Researcher: The target is a ubiquitin-like domain-containing protein from asterids.

Target sequence: MVRIHVKHGGGSDGDGEFLYDTETSSTIDEIAKDIIEIANLQSKIQCFAVEFESHLSKLQGDPKVMSLVRALSEATSYASKDQVIHNKPLSLYVLRNHTRNIEKEYLVTHSVMGLSSSNLQQFLSDLQILEENTVQLLWAGKELTRGKKLCDFIGRNEKTKIVIRLQSPIPPPASLTGGEKC

Starting nanobody, numbered sequentially like the target: QVQLVESGGGSVQAGGSLRLSCAASGNVPFLQAMGWFRQGPGKEREGVASIIIVNGDTYYTDSVKGRFTISQDNAKNTIYLQMNSLKPEDTAMYFCAGLGISGWSRRNEEGYAYWGRGTQVTVSS

Structure prediction before any mutation:
């Protein structure tokens, strides 16, 4: 298994990173699909936590609020860049489950927070996501092009470790990714 | 809000041991992790050790690995730092810190929203 260290986000402070395991025989298309979705789910979890923390801290003691707090805490502890420190790749399946659980708990809790279900839809529509068809995968300044296999670039040594940076041709908005906000 | 209260600091000879405690109160469910930072004389504050509350996963800075052990007692909302084989360079003010639910890394003080007042550890040669 080739271990890929994926980096994404603003780039100035390493805001988003994770590990991804694949094979040298995998296509760039398969790899891109997985790592872009992982990156988007990682960013979404962080954005939920940043956006909701102040609302939730005002409502301590409400059981519905505490359920959403637990869901966010479990998701952020899993999805944080501590996984890179511990040499553990992120699972797309686990990330999807965390995201789904947060959204489910939000639907139960939003009225207590003074928010509507439409506030979630507006928040999600404002969230900057990486578009699968336009995002570049950069390895050592070189684009890994769709339609080819990973081994076409790095060879067939399954013990290879590489860094890939995800880069969008559209500049990211300054809205939600500075400091504590996405 | 969360309040953090440290105890267990003091003076000890090089090679000795100390155990620090930090009790959390208030909105404890808003803590994703707890940890210890330290600030030596004329130095910037640095991370020492941390623990994820929900699963007990630990992190240590390299200079304390094998000598320091972080642990938790969730029934008491308390973490501990067992410090063995102490060296003069371990002399610092030790701060308990709490990582909020929006925190993204345990290593750096960024994201740590809650801080204790600190407890002094002095190691004489």
């Amino acid at each position: 298994m080739v271990r890929i260290h994926v980096k994404h986000g603003g780039g100035s402070d390493g805001d988003g990173e994770f590990l991804y395991d694949t094979e040298t025989s995998s296509t760039i298309d398969e790899i891109a699909k997985d790592i872009i979705e992982i990156a988007n789910l990682q960013s979404k979890i962080q954005c939920f936590a940043v956006e909701f923390e102040s609302h939730l801290s005002k409502l301590q003691g409400d059981p519905k609020v505490m359920s959403l707090v637990r869901a966010l805490s479990e998701a952020t502890s899993y999805a944080s860049k501590d996984q890179v420190i511990h040499n553990k790749p992120l699972s797309l399946y686990v990330l999807r489950n965390h995201t789904r659980n947060i959204e489910k708990e939000y639907l139960v809790t939003h009225s207590v927070m003074g928010l509507s279900s439409s506030n979630l839809q507006q928040f999600l529509s404002d969230l900057q996501i990486l578009e699968e068809n336009t995002v570049q995968l950069l390895w050592a300044g070189k684009e890994l092009t769709r339609g080819k296999k990973l081994c076409d670039f790095i060879g067939r040594n399954e013990k290879t470790k590489i860094v890939i940076r995800l880069q969008s041709p559209i500049p990211p908005p300054a809205s939600l990714t500075g400091g504590e906000k996405c | 809000q969360v309040q953090l209260v440290e105890s267990g600091g003091g003076s000890v000879q090089a090679g000795g041991s100390l155990r620090l405690s930090c009790a959390a109160s208030g909105n404890v469910p808003f803590l994703q992790a707890m940890g210890w930072f330290r600030q030596g004389p004329g130095k910037e504050r640095e991370g020492v050790a941390s623990i994820i509350i929900v699963n007990g996963d630990t992190y240590y800075t390299d200079s304390v690995k094998g000598r320091f052990t972080i642990s938790q007692d969730n029934a008491k909302n308390t973490i501990y730092l067992q410090m063995n084989s102490l060296k003069p360079e371990d002399t610092a003010m030790y701060f308990c810190a709490g990582l909020g639910i929006s925190g993204w890394s345990r290593r750096n003080e960024e994201g740590y929203a809650y801080w204790g007042r600190g407890t002094q550890v002095t190691v004489s040669s």

Modeller: Every structure, and every gain, loss or tie described here, comes from computation rather than measurement.

Researcher: The first round swaps the binder's asparagine 27 to glutamine, tyrosine 59 to phenylalanine, glycine 100 to histidine and arginine 106 to lysine. On the target, Asn27 touches Gln60, Tyr59 touches Ile85, Gly100 grazes Glu53, and Arg106 bonds to Asp82 and His86.

Modeller: Predicted affinity falls, and the binder has no reliable placement. Histidine may crowd the space glycine leaves, but the swaps cannot be separated. The starting design remains the template.

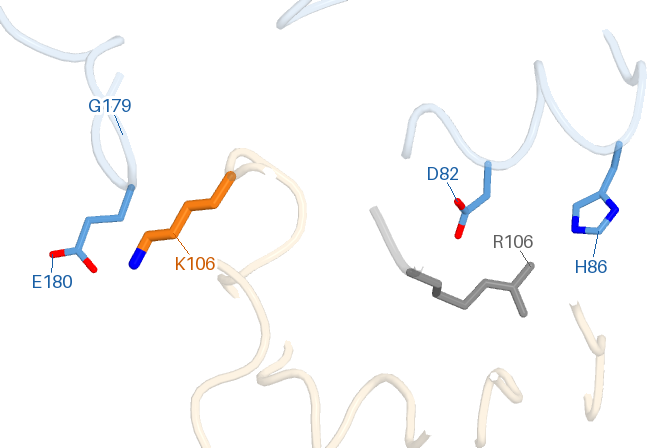
Arginine 106 to lysine near the target's Asp82 and His86, overlaid on the template's pose, with the old side chain gray, the new orange and target residues blue. The close-ups each come from a single predicted structure, whose polar contacts are dashed; some don't hold up in repeat predictions, and the text doesn't count them.

Researcher: What about valine 54 to threonine and glycine 103 to serine? Val54 brushes the target's Glu74 and Ser77, and Gly103 its Thr76.

Modeller: Predicted affinity falls sharply, with no dependable pose. Such light contacts don't explain it; perhaps the CDR3 loop needs glycine's flexibility.

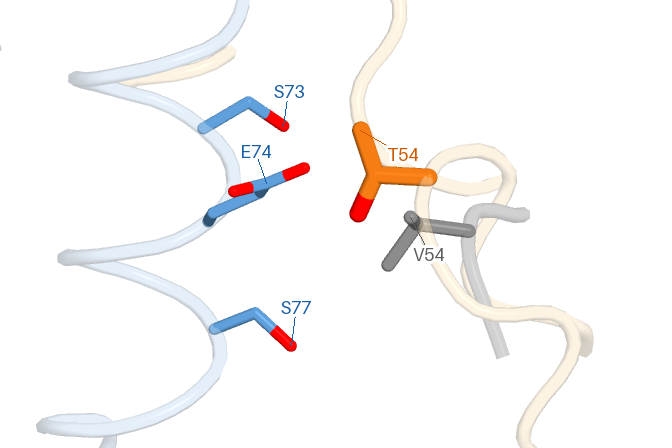
Valine 54 to threonine beside the target's Ser73, Glu74 and Ser77.

Researcher: Next come phenylalanine 30 to serine, serine 102 to alanine, glycine 103 to aspartate and arginine 106 to glutamate. Phe30 covers the target's Leu56, Ser57, Met66 and Val69, Ser102 bonds to its Glu53, Gly103 skims Thr76, and Arg106 pairs with Asp82.

Modeller: Again there is a large fall in predicted affinity, and docking is uncertain. Losing a ring and a hydroxyl while adding acids near acidic target residues could all contribute.

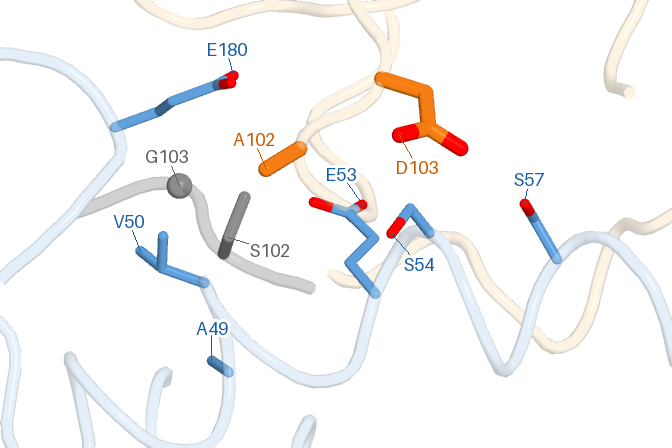
Serine 102 to alanine and glycine 103 to aspartate, overlaid on the template's pose near the target's Ala49, Val50 and Glu53.

Researcher: And arginine 107 to tyrosine with glycine 111 to tyrosine? Arg107 rests on the target's Ile85, while Gly111 has no lasting contact.

Modeller: Predicted affinity rises greatly, making this the template. Tyr107 lies against the target's Asp82, Ile85 and His86 and hydrogen-bonds to His86, while Tyr111 bonds to Asp15. The binder's Ser105 gains a bond to Asp82 as Arg106 loses its salt bridge. Tyrosine probably suits this mixed surface by offering both a ring and a hydroxyl.

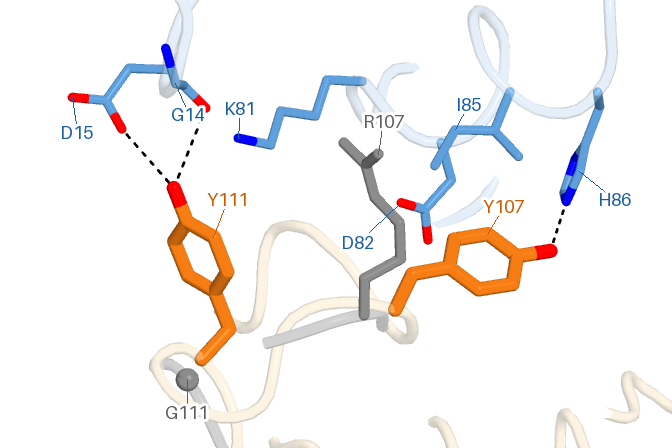
Tyrosines replacing Arg107 and Gly111, with the target's Asp15, Asp82, Ile85 and His86.

Researcher: Now proline 29 to lysine and glycine 100 to glutamate. Pro29 sits on the target's Met66, and Gly100 is just within reach of its Glu53.

Modeller: Predicted affinity falls steeply, and no convincing complex emerges. Lysine may suit the greasy methionine poorly, and glutamate may repel Glu53.

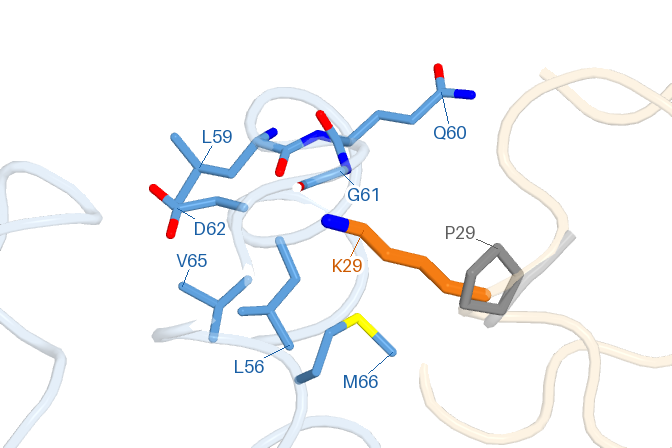
Proline 29 to lysine, overlaid on the template's pose near the target's Leu56 and Met66.

Researcher: How about glycine 103 to arginine and tyrosine 111 to phenylalanine? Gly103 grazes the target's Thr76, and Tyr111 bonds to its Asp15.

Modeller: The pair brings a large fall in predicted affinity. Arg103 forms a salt bridge with the target's Asp13, which Phe111 also touches, but the Asp15 bond goes, as does the binder's Ile101 backbone bond to Glu53. The loop may be shifting at a cost the new bridge cannot repay.

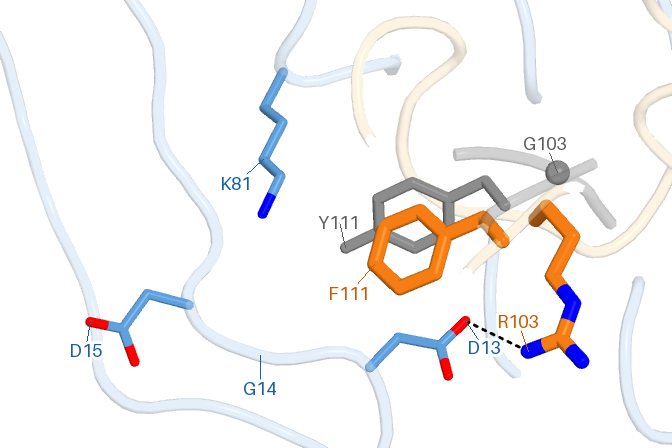
Glycine 103 to arginine and tyrosine 111 to phenylalanine, with the target's Asp13 and Asp15.

Researcher: In CDR1, take proline 29 to phenylalanine and phenylalanine 30 to leucine. Pro29 meets the target's Met66, and Phe30 its Leu56, Ser57 and Val69.

Modeller: Predicted affinity rises, and both swaps join the template. Phe29 spreads across the target's Gly61, Met66 and Val69, while Leu30 keeps Leu56 and Ser57. A ring at 29 seems to cover this hydrophobic patch better. The binder's Tyr114 also gains a bond to Glu53.

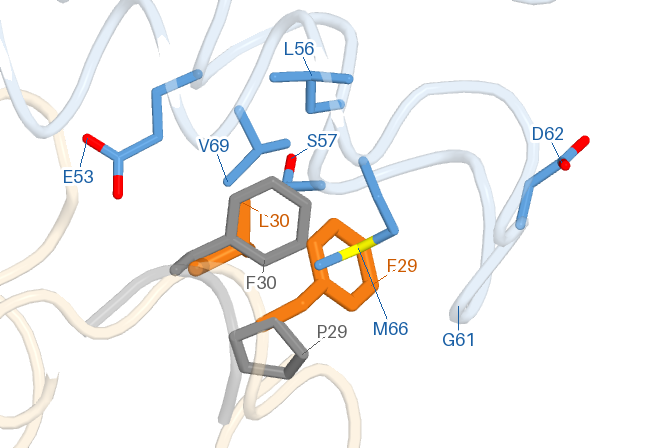
Proline 29 to phenylalanine and phenylalanine 30 to leucine, with the target's Leu56, Met66 and Val69.

Researcher: What of serine 105 to arginine and tyrosine 107 to asparagine? Ser105 touches the target's Lys81 and bonds to Asp82; Tyr107 covers Asp82, Ile85 and His86.

Modeller: Predicted affinity falls a long way. Both new side chains only skim the target, and their predecessors' hydrogen bonds vanish. Asparagine is probably too small to replace the ring, and arginine too long for serine's niche.

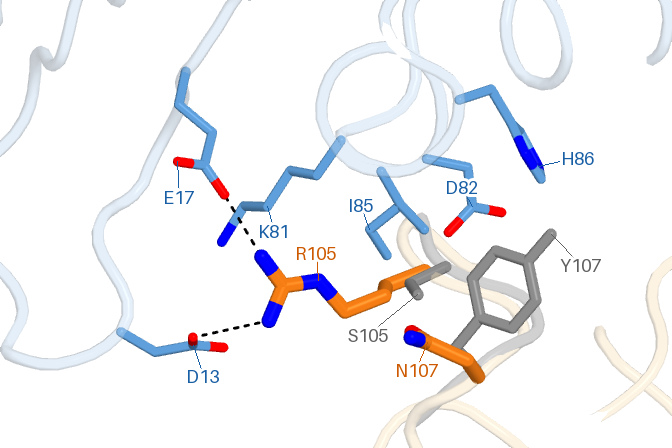
Serine 105 to arginine and tyrosine 107 to asparagine, with the target's Lys81, Asp82, Ile85 and His86.

Researcher: Then serine 102 to leucine and tyrosine 107 to histidine? Ser102 nestles against the target's Ala49 and Val50 and bonds to Glu53; Tyr107 bonds to His86.

Modeller: Here predicted affinity falls. His107 preserves the His86 bond with less packing. Leu102 keeps serine's neighbours but loses the bonds to Glu53, and the binder's Ile101 loses its backbone bonds too, suggesting that serine helps seat the loop.

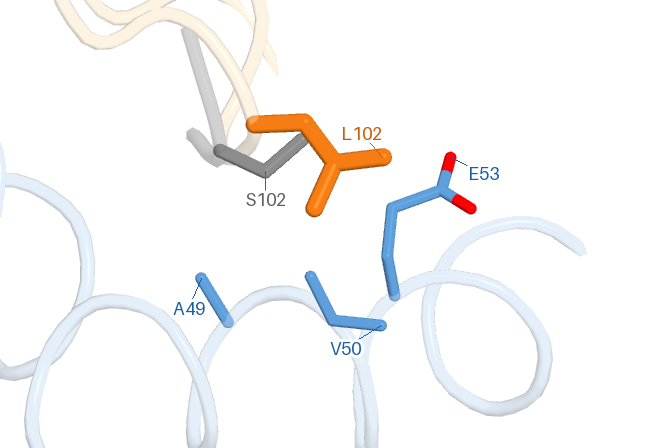
Serine 102 to leucine beside the target's Ala49, Val50 and Glu53.

Researcher: Consider asparagine 27 to alanine and leucine 30 to phenylalanine. Asn27 bonds to the backbone of the target's Ser57, and Leu30 touches Leu56 and Ser57.

Modeller: Predicted affinity holds about level, and the template stays. Ala27 rests on Ser57 without the bond, while Phe30 also reaches the target's Glu53. Added packing may offset the missing bond, or neither may matter much.

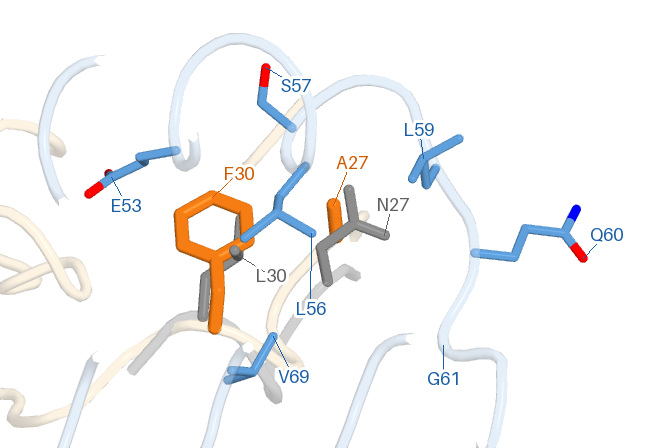
Asparagine 27 to alanine and leucine 30 to phenylalanine, with the target's Glu53, Leu56 and Ser57.

Researcher: What happens with isoleucine 101 to serine and tyrosine 107 to isoleucine? Ile101 presses on the target's Glu53 and Leu72, its backbone bonding to Glu53 and Thr76. Tyr107 lies on Asp82, Ile85 and His86.

Modeller: Predicted affinity falls heavily, leaving no trustworthy pose. The likely costs are hydrophobic bulk at 101 and the ring and hydroxyl at 107.

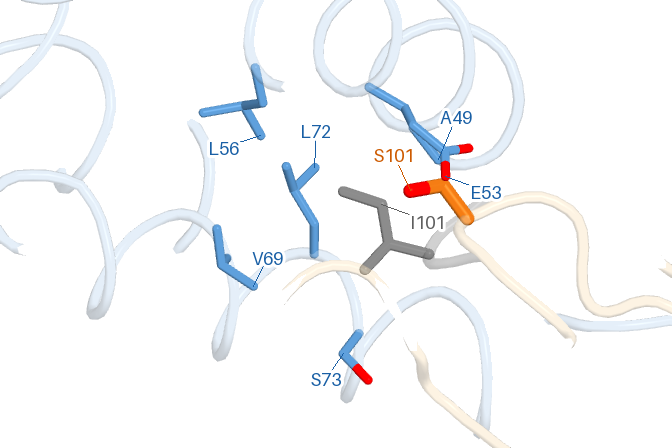
Isoleucine 101 to serine, overlaid on the template's pose near the target's Glu53 and Leu72.

Researcher: Next are leucine 30 to phenylalanine, isoleucine 101 to valine, tyrosine 107 to phenylalanine and tyrosine 111 to tryptophan. On the target, Leu30 meets Leu56, Ile101 meets Leu72, Tyr107 bonds to His86, and Tyr111 now just brushes Asp13 and Lys81.

Modeller: Conservative as they look, predicted affinity falls sharply and the binding mode is unresolved. Phe30 is tolerated in the round with Ala27, so suspicion rests on the shorter valine, the missing hydroxyls or the bulkier tryptophan.

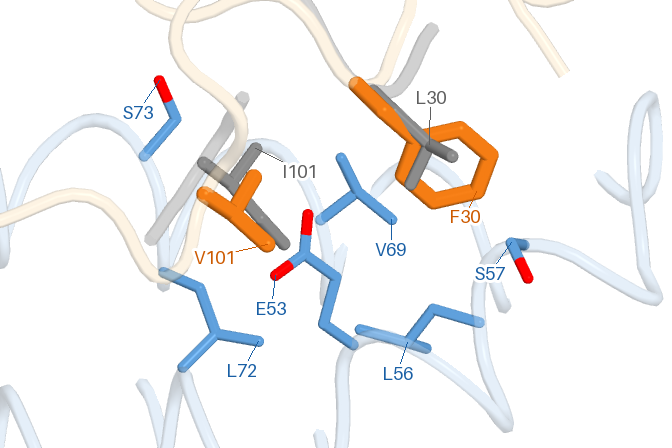
Isoleucine 101 to valine and leucine 30 to phenylalanine, with the target's Glu53, Leu56 and Leu72.

Researcher: And phenylalanine 29 to histidine, leucine 30 to tyrosine, arginine 106 to glycine and tyrosine 107 to tryptophan? Phe29 and Leu30 cover the target's hydrophobic patch, Arg106's backbone bonds to Asp82, and Tyr107 bonds to His86.

Modeller: The result is a fall in predicted affinity. His29 retains only the target's Met66, Tyr30 trades Leu56 for Glu53, and Trp107 retains only Ile85. Gly106 keeps the backbone bond, so poorer fit of the rings is the likelier cause.

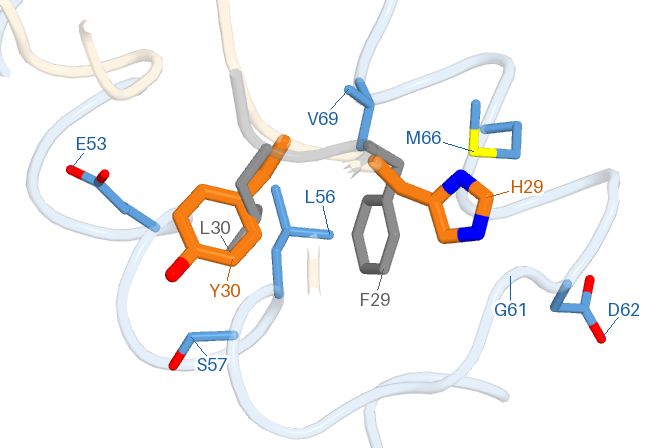
Phenylalanine 29 to histidine and leucine 30 to tyrosine, with the target's Glu53, Leu56 and Met66.

Researcher: How do glycine 103 to proline and tyrosine 111 to phenylalanine fare? Gly103 lightly touches the target's Thr76, and Tyr111 its Asp13 and Lys81.

Modeller: Predicted affinity falls far, without a credible pose. Every replacement of Gly103 accompanies a large loss, hinting that the loop's shape depends on it, though none comes alone.

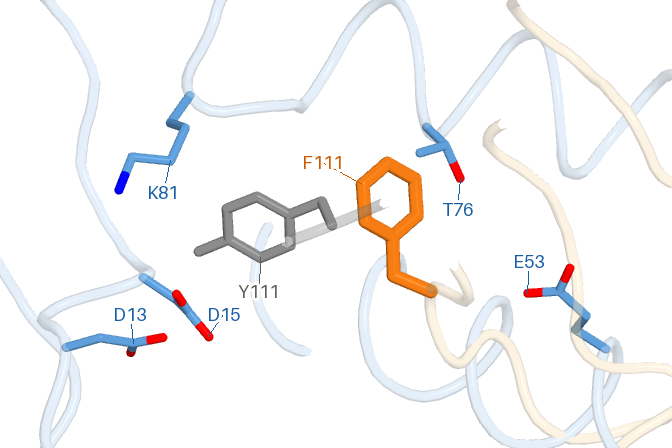
Tyrosine 111 to phenylalanine, overlaid on the template's pose near the target's Asp13, Asp15 and Lys81.

Researcher: Now isoleucine 101 to leucine, tryptophan 104 to glutamine, arginine 106 to alanine and asparagine 108 to glutamate. Ile101 contacts the target's Glu53, Leu72 and Thr76. Trp104 spans Gln42, Ile45, Gln46, Thr76 and Ala79 through Lys81. Arg106's backbone holds Asp82, and Asn108 has no regular partner.

Modeller: Predicted affinity rises, giving a new template. Leu101 and Ala106 keep backbone bonds to the target's Glu53 and Asp82. Gln104 touches Gln46 and bonds through its backbone to Ser80, while Glu108 grazes Lys81, perhaps a favorable charge pairing. With so much tryptophan packing gone, the contacts don't readily explain the gain.

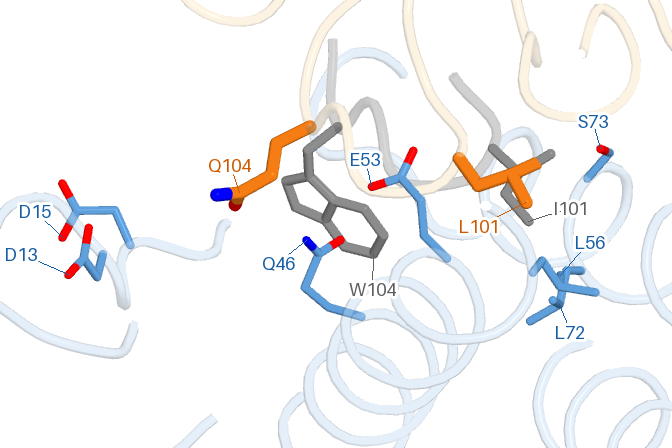
Tryptophan 104 to glutamine and isoleucine 101 to leucine, with the target's Gln46, Glu53 and Leu72.

Researcher: What about phenylalanine 29 to alanine and leucine 30 to phenylalanine? Phe29 covers the target's Leu56, Gly61, Met66 and Val69, and Leu30 its Leu56 and Ser57.

Modeller: Predicted affinity falls. Ala29 reaches only Met66, and although Phe30 picks up Val69, a ring there apparently cannot replace one at 29.

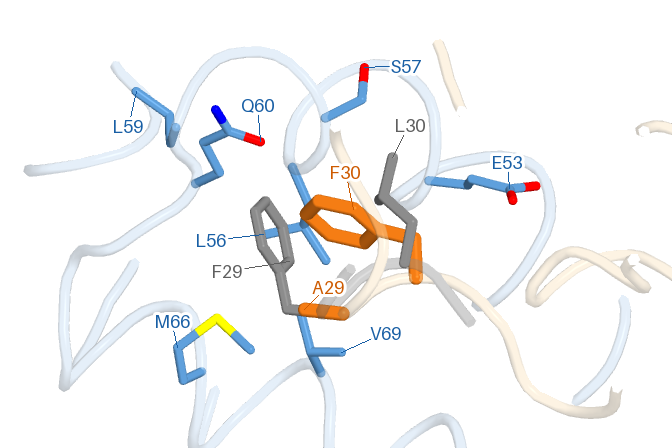
Phenylalanine 29 to alanine and leucine 30 to phenylalanine, with the target's Leu56, Met66 and Val69.

Researcher: Which design comes out best overall?

Modeller: The template carrying Phe29, Leu30, Leu101, Gln104, Ala106, Tyr107, Glu108 and Tyr111. Its predicted affinity is far above the start's, and its interface is modelled with confidence.

Final sequence: QVQLVESGGGSVQAGGSLRLSCAASGNVFLLQAMGWFRQGPGKEREGVASIIIVNGDTYYTDSVKGRFTISQDNAKNTIYLQMNSLKPEDTAMYFCAGLGLSGQSAYEEEYYAYWGRGTQVTVSS

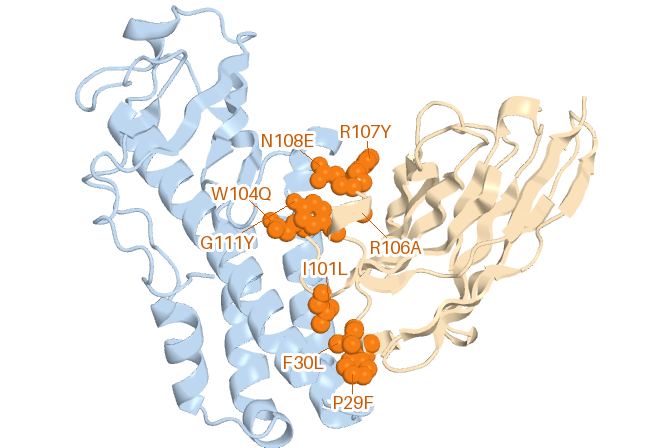
The final complex, with the target pale blue, the binder pale orange and changed side chains as orange spheres.

Researcher: So what does this target want from a binder?

Modeller: The predictions favor phenylalanine at binder position 29, over the target's Leu56, Met66 and Val69, with leucine or possibly phenylalanine at 30. In CDR3, they favor leucine or isoleucine at 101 and serine at 102 against the target's Glu53, serine at 105 for Asp82, tyrosine at 107 for Ile85 and His86, and tyrosine at 111 near Lys81. Positions 104 and 106 can bond through the backbone without large side chains.

They disfavor replacing Gly100, Gly103 or either of those tyrosines, shrinking 101, and putting small or polar residues at 29. Because the swaps always come in groups, each single-position preference remains an inference.